The target was a phosphoesterase from Bacillota.

Target sequence, possibly one domain of the protein: MKRIAVFSDTHNMFSRLPLALERLSKVDMLFHLGDFAIDAERIAAELGDVPFFAVKGNNDSGSVYPRMRIERVEDVWIMLVHGDGYHTIYQMIDKARENRCSAVLFGHTHVPLLQADGEVLVINPGSISLPRQGSKPSCALLEVEGSDINVKMIQLM

Starting nanobody, numbered sequentially along the chain: QVQLQESGGGLVQAGGSLRLSCAASGRLSGISFLGWFRQAPGTEREFVAAILRLNGNTYYADSVKGRFTISIDKAKNTVYLQMNSLKPEDTAVYYCAALYYYTFGTEADYWGQGTQVTVSS

In silico complex, binder last:
Amino acid sequence: MKRIAVFSDTHNMFSRLPLALERLSKVDMLFHLGDFAIDAERIAAELGDVPFFAVKGNNDSGSVYPRMRIERVEDVWIMLVHGDGYHTIYQMIDKARENRCSAVLFGHTHVPLLQADGEVLVINPGSISLPRQGSKPSCALLEVEGSDINVKMIQLM
Amino acid sequence: QVQLQESGGGLVQAGGSLRLSCAASGRLSGISFLGWFRQAPGTEREFVAAILRLNGNTYYADSVKGRFTISIDKAKNTVYLQMNSLKPEDTAVYYCAALYYYTFGTEADYWGQGTQVTVSS
């Protein structure tokens, strides 16, 4: 089993990070979905120097991080995007299918979301920093074992 | 386009158990979750539990974790809520709900009519 911390839209604001880390406990790796992709470096260090994979968001102009990643975890492929380049969620789902991914992770909206569409999981971790639309500050934990993906949304006060 | 029919509500003593059922019918294509919300008089509707249809993953409000169990019979498109160790604070109208996606709030795409659960002390 791999335990993956998922953050997005942290915007260089970390006041809730200690509480999020407490709720996550031990993880094997970090995915960061951008705004700001560089925040992944700090978060990974605070998680115990775990490996991290980040994509850039719409406010990451000039970043060295890619706009899209496809990462293999155990027996599944997971697509990471910020989401700002897509008009609809279905465009991201279609891109995930084209690349044989079992899940697409996106951010940008600052609102947590979980959906399943044609065997593709669609996950937005929300934001621990700048939640929108009345949502609670949040991040996600993925537990991947073989081809099984369990999603836990971690909501903070 | 989606019809939800609840059953199993009633009156029970504190510490007791009830099992709610919700039969889902109609156009279920694209529905990611079936779940339960509740509303007590003078309060806002709150999330109770949901189950992801794709893989059976379950989600619970903190106030019911360890006491309530959601399950699904995919063949019947029926979701169940087993409610154990009931407290007077669990008294509410319980609504079955269907969601295309879940934003971890109190909104749903389709609602049942509601079934009353009353827990006496």

All structures and outcomes here are computed predictions, with no affinity measurements behind them.

## Round 1: position 104

The edit p.Phe104Ile replaced a ring in the binder's CDR3 that had rested against target Pro112, Leu113, Leu114 and Met153. It was predicted to destabilize the complex severely, so the starting design remained the reference. The variant had no reliable placement on the target. Isoleucine is hydrophobic too, but shorter and branched near the backbone, and it probably could not cover the same four residues.

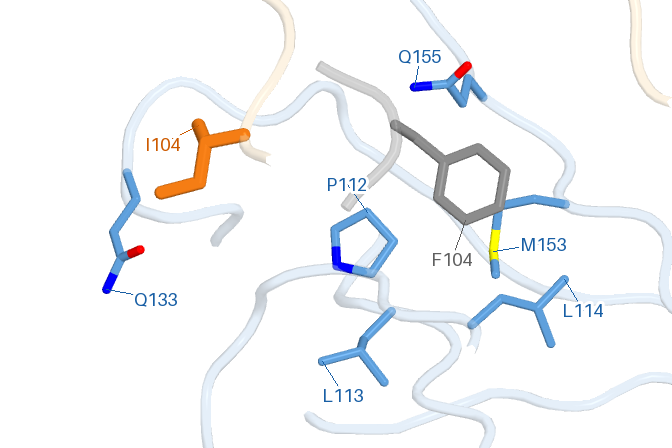
Binder p.Phe104Ile, laid onto the reference pose near target Pro112, Leu113, Leu114 and Met153, with the old side chain gray, the new one orange and target residues blue. These views use one predicted model apiece and draw its polar contacts as dashes; the text counts only contacts that most of the models share.

## Round 2: position 54

In CDR2, p.Leu54Phe enlarged a binder side chain that lay against target Ala116, Glu119 and Leu121. The variant came out far behind in the prediction and was dropped. Its binding mode was too uncertain to assign contacts, but a rigid ring may fit poorly where a smaller, more adaptable leucine had sat.

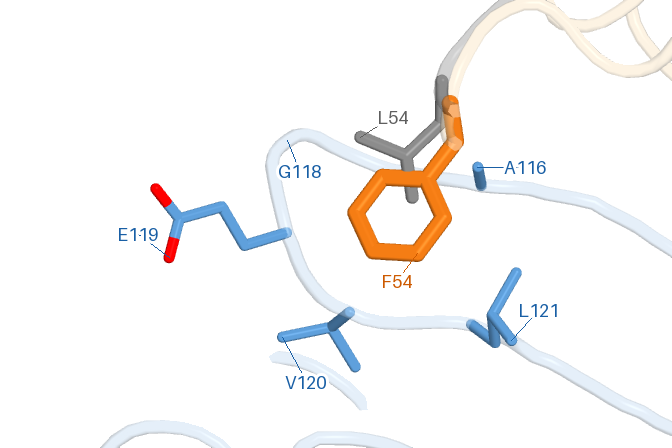
Binder p.Leu54Phe beside target Ala116, Glu119 and Leu121.

## Round 3: positions 57 and 104

This round combined p.Asn57Tyr with p.Phe104Ser. The binder's Asn57, in CDR2, had touched target Asn150 and hydrogen-bonded to it, while Phe104 covered the patch from Pro112 to Leu114 along with Met153.

The prediction put the pair far behind the reference, with no dependable pose. Given round 1, shrinking Phe104 to a small polar residue could have been enough to explain this, so little was learned about tyrosine at 57.

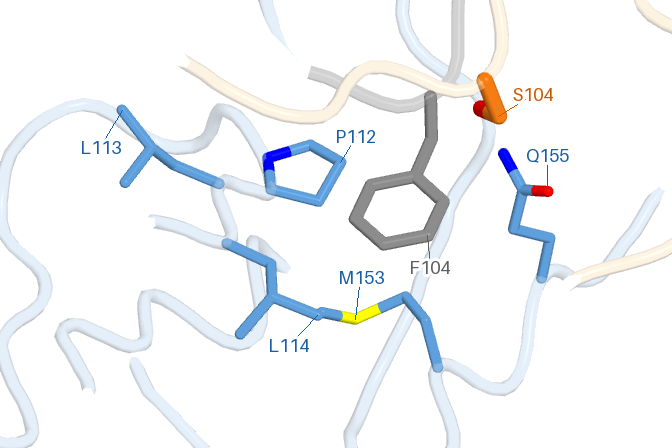
Binder p.Phe104Ser, overlaid on the reference pose near target Pro112, Leu113, Leu114 and Met153.

## Round 4: positions 54 and 57

Here p.Leu54Phe returned alongside p.Asn57Lys, altering the binder's contacts with target Ala116, Glu119 and Leu121 and its hydrogen bond to Asn150. Together they were predicted to destabilize the complex greatly, and no convincing arrangement emerged. Lysine lacks asparagine's compact amide, but Phe54 had already been costly alone, so the lysine's share was unknown.

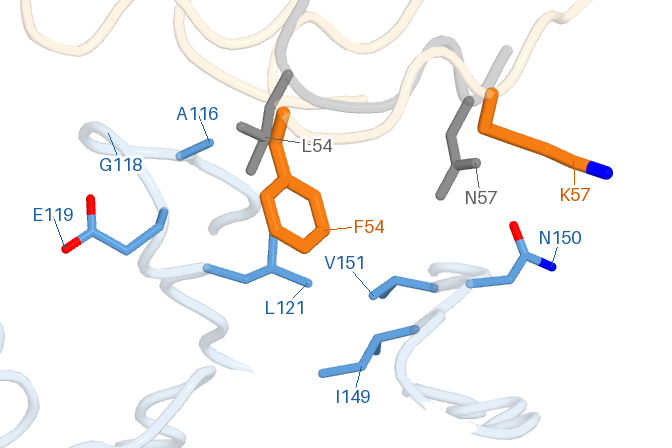
Binder p.Leu54Phe and p.Asn57Lys with target Ala116, Glu119, Leu121 and Asn150.

## Round 5: position 104

With p.Phe104Leu, another aliphatic residue replaced the binder ring that met target Pro112, Leu113, Leu114 and Met153. This design came out far behind in the prediction and could not be placed with confidence. Leucine branches farther from the backbone than isoleucine, so early branching was unlikely to be the whole problem in round 1. The patch seemed to need phenylalanine's broad, flat surface.

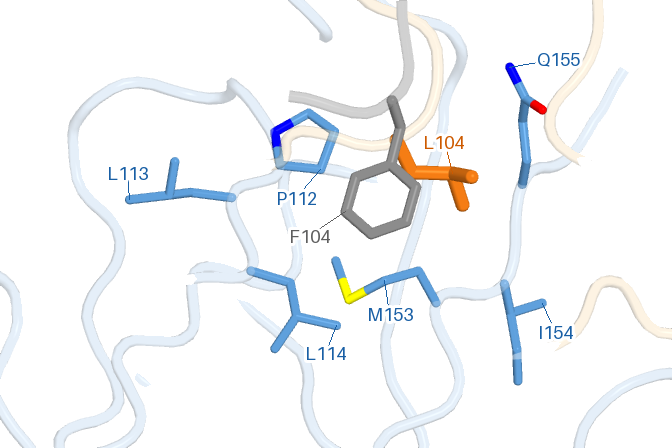
Binder p.Phe104Leu near target Pro112, Leu113, Leu114 and Met153.

## Round 6: positions 33 and 57

The edits were p.Phe33Trp and p.Asn57Asp. The binder's Phe33, in CDR1, had leaned on target Leu114, and Asn57 was the hydrogen-bond partner of target Asn150.

A large destabilization was predicted, and the pose was unresolved. Tryptophan might have crowded Leu114, while aspartate added a charge and removed a side-chain hydrogen-bond donor. The two effects could not be separated.

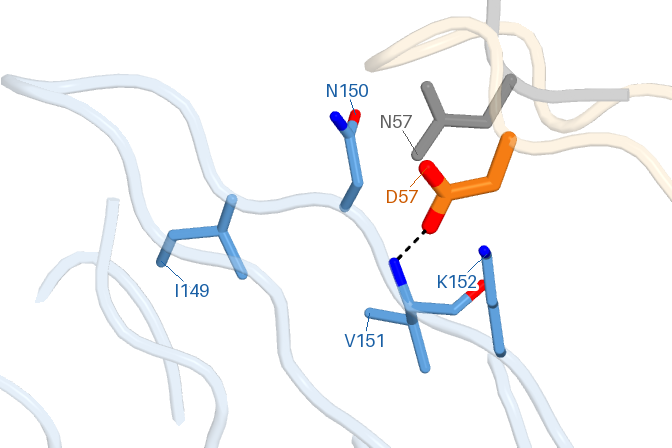
Binder p.Asn57Asp near target Ile149, Asn150 and Val151.

## Round 7: positions 54 and 104

Next came p.Leu54Trp with p.Phe104Lys, changing the binder residue against target Ala116, Glu119 and Leu121 and the one against Pro112 to Leu114 and Met153. In the prediction, the variant finished far behind, lacking a trustworthy pose. Either edit was a plausible cause: tryptophan is larger than the phenylalanine tried at 54, and lysine brought a charge to a nonpolar patch.

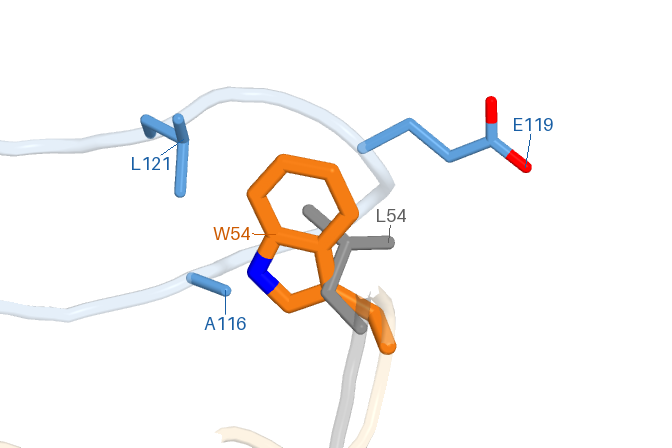
Binder p.Leu54Trp, superimposed on the reference pose beside target Ala116, Glu119 and Leu121.

## Round 8: positions 33 and 101

Two binder rings were replaced through p.Phe33Leu and p.Tyr101Ser. Phe33 had contacted target Leu114, and Tyr101, in CDR3, had lain across the flanking Leu113 and Gln115.

The pair was predicted to destabilize the complex strongly and was discarded. No firm contacts could be read from the model. Both edits reduced the surface available to cover this target strand, a likely cause, though neither was tested alone.

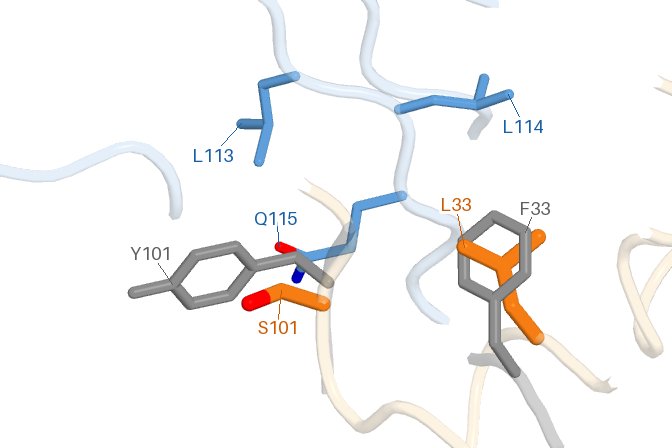
Binder p.Tyr101Ser and p.Phe33Leu along target Leu113, Leu114 and Gln115.

## Round 9: position 102

The edit p.Tyr102Phe removed a hydroxyl from a CDR3 residue whose backbone was hydrogen-bonded to the backbone of target Leu114. It came out ahead in the prediction, and the Phe102 design became the reference.

The backbone bond persisted and no new contact appeared, so the contacts did not explain the gain. A main-chain interaction can, however, leave the side chain relatively free to vary.

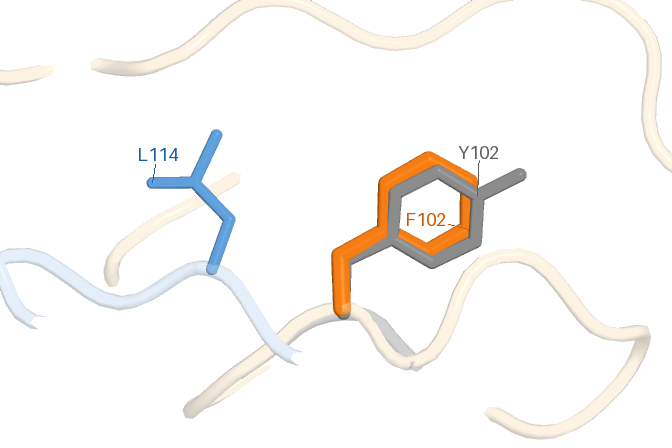
Binder p.Tyr102Phe next to target Leu114.

## Round 10: positions 32 and 101

On the Phe102 design, p.Ser32Trp was paired with p.Tyr101Phe. The binder's Ser32, in CDR1, had touched target Gln115 and hydrogen-bonded to the backbone of Ala116, while Tyr101 met Leu113 and Gln115.

This combination fell far behind in the prediction, with no credible docking, and the reference stood. Tryptophan was the more drastic change, putting a bulky ring where a small residue had approached the target backbone closely. This round alone could not assign the loss to it.

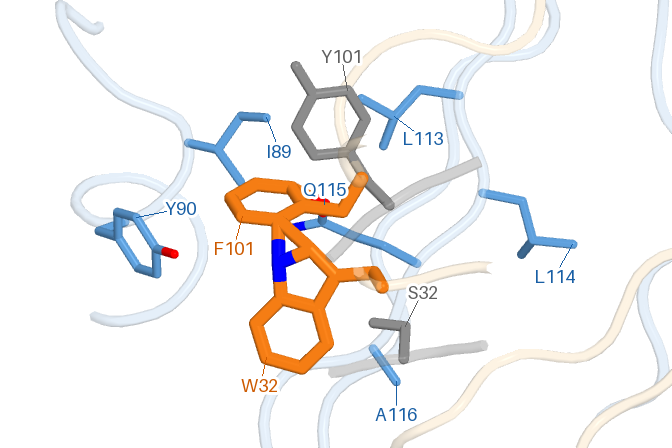
Binder p.Tyr101Phe and p.Ser32Trp near target Leu113, Gln115 and Ala116.

## Round 11: positions 56 and 101

The edit p.Tyr101Phe appeared again, now with p.Gly56Ser. The binder's Gly56, in CDR2, had no consistent contact with the target, whereas Tyr101 lay on Leu113 and Gln115. The pair was predicted to stabilize the complex, and both edits joined Phe102 in the reference.

Phe101 kept both contacts, suggesting that the ring mattered more than the hydroxyl. Ser56 still made no lasting contact, although serine might restrain a loop more than glycine does. The contacts did not account for the gain, and neither edit could take sole credit. Since Phe101 was tolerated here, Trp32 became the likelier cause in round 10.

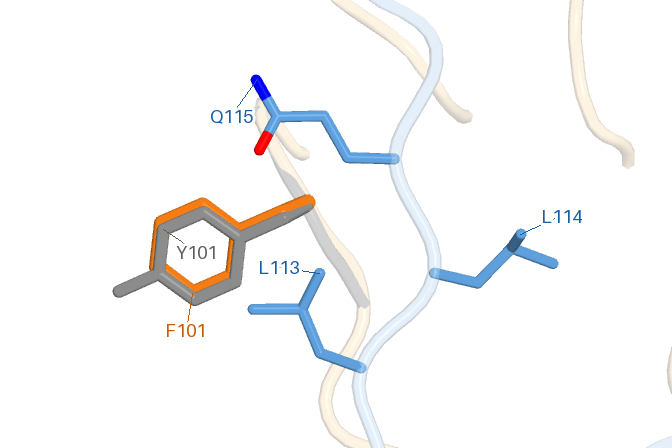
Binder p.Tyr101Phe against target Leu113, Leu114 and Gln115.

## Round 12: position 59

In CDR2, p.Tyr59Met replaced a binder residue that pressed on target Leu114 and hydrogen-bonded to the backbone of Val151. The prediction left this variant far behind, so Tyr59 was retained.

Met59 touched target Met153 in place of those partners, and the changes spread. Binder Asn57 gained contact with Val151 but lost its hydrogen bond to Asn150, and binder Phe104 left Leu114 while picking up Gln155. Binder Lys65 also came near target Arg23, bringing two positive charges together. The ring at 59 had probably helped seat the binder around Leu114 in a way that a flexible chain could not.

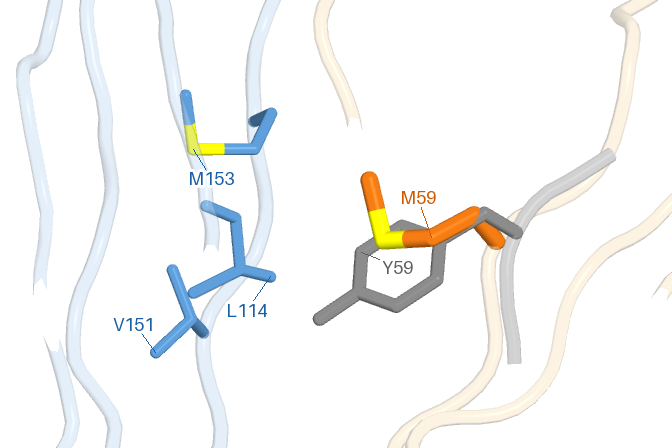
Binder p.Tyr59Met near target Leu114, Val151 and Met153.

## Round 13: position 33

With p.Phe33Tyr, a hydroxyl was added to the CDR1 ring that contacted target Leu114. That edit was predicted to destabilize the complex sharply and was not kept. The model offered no reliable pose, but the hydroxyl may have lacked room or a hydrogen-bond partner. Together with the less conclusive tryptophan and leucine variants, this suggested a close fit for phenylalanine.

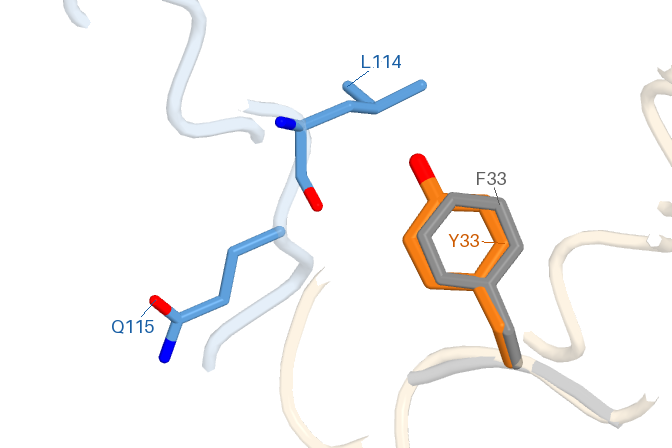
Binder p.Phe33Tyr beside target Leu114 and Gln115.

## Round 14: positions 59 and 102

This round joined p.Tyr59Phe to p.Phe102Trp. The binder's Tyr59 had supplied a ring against target Leu114 and a hydrogen bond to the Val151 backbone, and Phe102 paired with Leu114 through its main chain. The design came out ahead in the prediction and became the reference, carrying both edits.

Phe59 gave up the hydrogen bond but stayed on Leu114, and Trp102 preserved the backbone pairing. Binder Thr103 gained contact with target Val111, and binder Phe104 made a contact with Leu113 that the previous reference had lacked. Closer seating of CDR3 may have helped, though the responsible edit was not isolated. Set beside round 12, the result suggested that position 59 needed its ring more than its hydrogen bond.

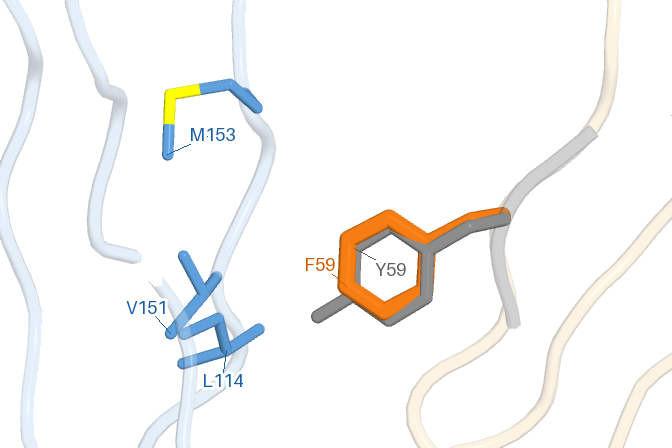
Binder p.Tyr59Phe near target Leu114, Val151 and Met153.

## Round 15: positions 54 and 103

The edits were p.Leu54Tyr and p.Thr103Ile. The binder's Leu54 had nestled against target Ala116, Glu119 and Leu121, and Thr103, in CDR3, touched Val111. The pair was predicted to destabilize the complex heavily, leaving the reference unchanged.

Tyr54 kept Ala116 and Glu119, reached Gly118 and hydrogen-bonded to the Glu119 backbone, but lost Leu121. Ile103 held Val111 and added Leu113. The added contacts evidently did not compensate for what was lost. Since every aromatic tried at 54 had fared badly, tyrosine was the likelier cause, although Ile103 was never tested alone.

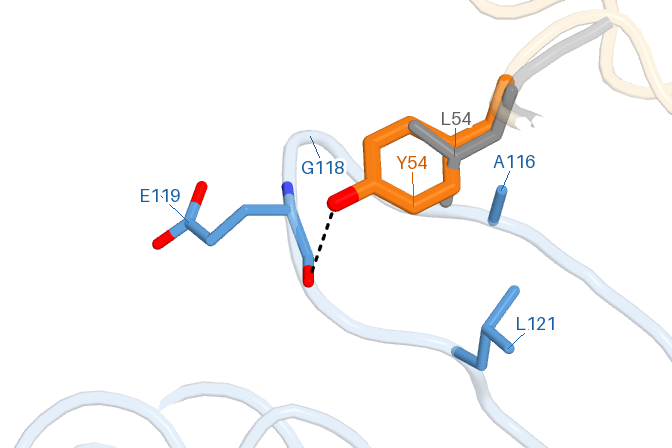
Binder p.Leu54Tyr with target Ala116, Gly118, Glu119 and Leu121.

## The resulting design

The best design was that of round 14, carrying p.Gly56Ser, p.Tyr59Phe, p.Tyr101Phe and p.Tyr102Trp relative to the start. It came out far ahead of the starting nanobody in the prediction, with a confidently modelled interface.

Final sequence: QVQLQESGGGLVQAGGSLRLSCAASGRLSGISFLGWFRQAPGTEREFVAAILRLNSNTFYADSVKGRFTISIDKAKNTVYLQMNSLKPEDTAVYYCAALYFWTFGTEADYWGQGTQVTVSS

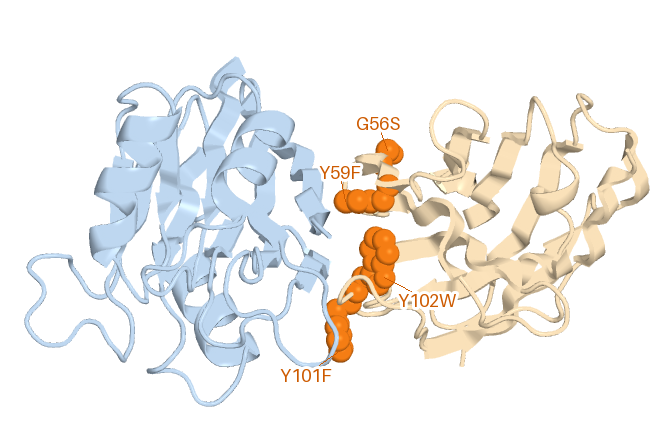
The whole final complex, with the target pale blue, the binder pale orange and the side chains that differ from the start as orange spheres.

## What the predictions favored

The predictions favored a binder that covered target Leu114 and its neighbors with aromatic rings. Binder Phe33 and Phe59 met Leu114, Phe101 lay on Leu113 and Gln115, and Phe104 spanned Pro112 to Leu114 and Met153. Position 102 paired with the Leu114 backbone and accepted phenylalanine or tryptophan, while Thr103 touched Val111.

Around this core, the favored design kept compact binder side chains. Leu54 fitted against target Ala116, Glu119 and Leu121. Ser32 hydrogen-bonded to the Ala116 backbone, Asn55 to the Ile149 backbone, and Asn57 to Asn150 and the Val151 backbone. The case for keeping these polar residues was weaker, since Asn55 was never edited and the other two changed only in pairs.

The clearest things to avoid, on these predictions, were an aliphatic residue at 104, methionine at 59, a hydroxyl on the ring at 33 and an aromatic at 54. Bulk at 32 and a small polar residue at 101 were also suspect. Tyrosine hydroxyls at 59, 101 and 102 appeared dispensable as long as an aromatic ring remained.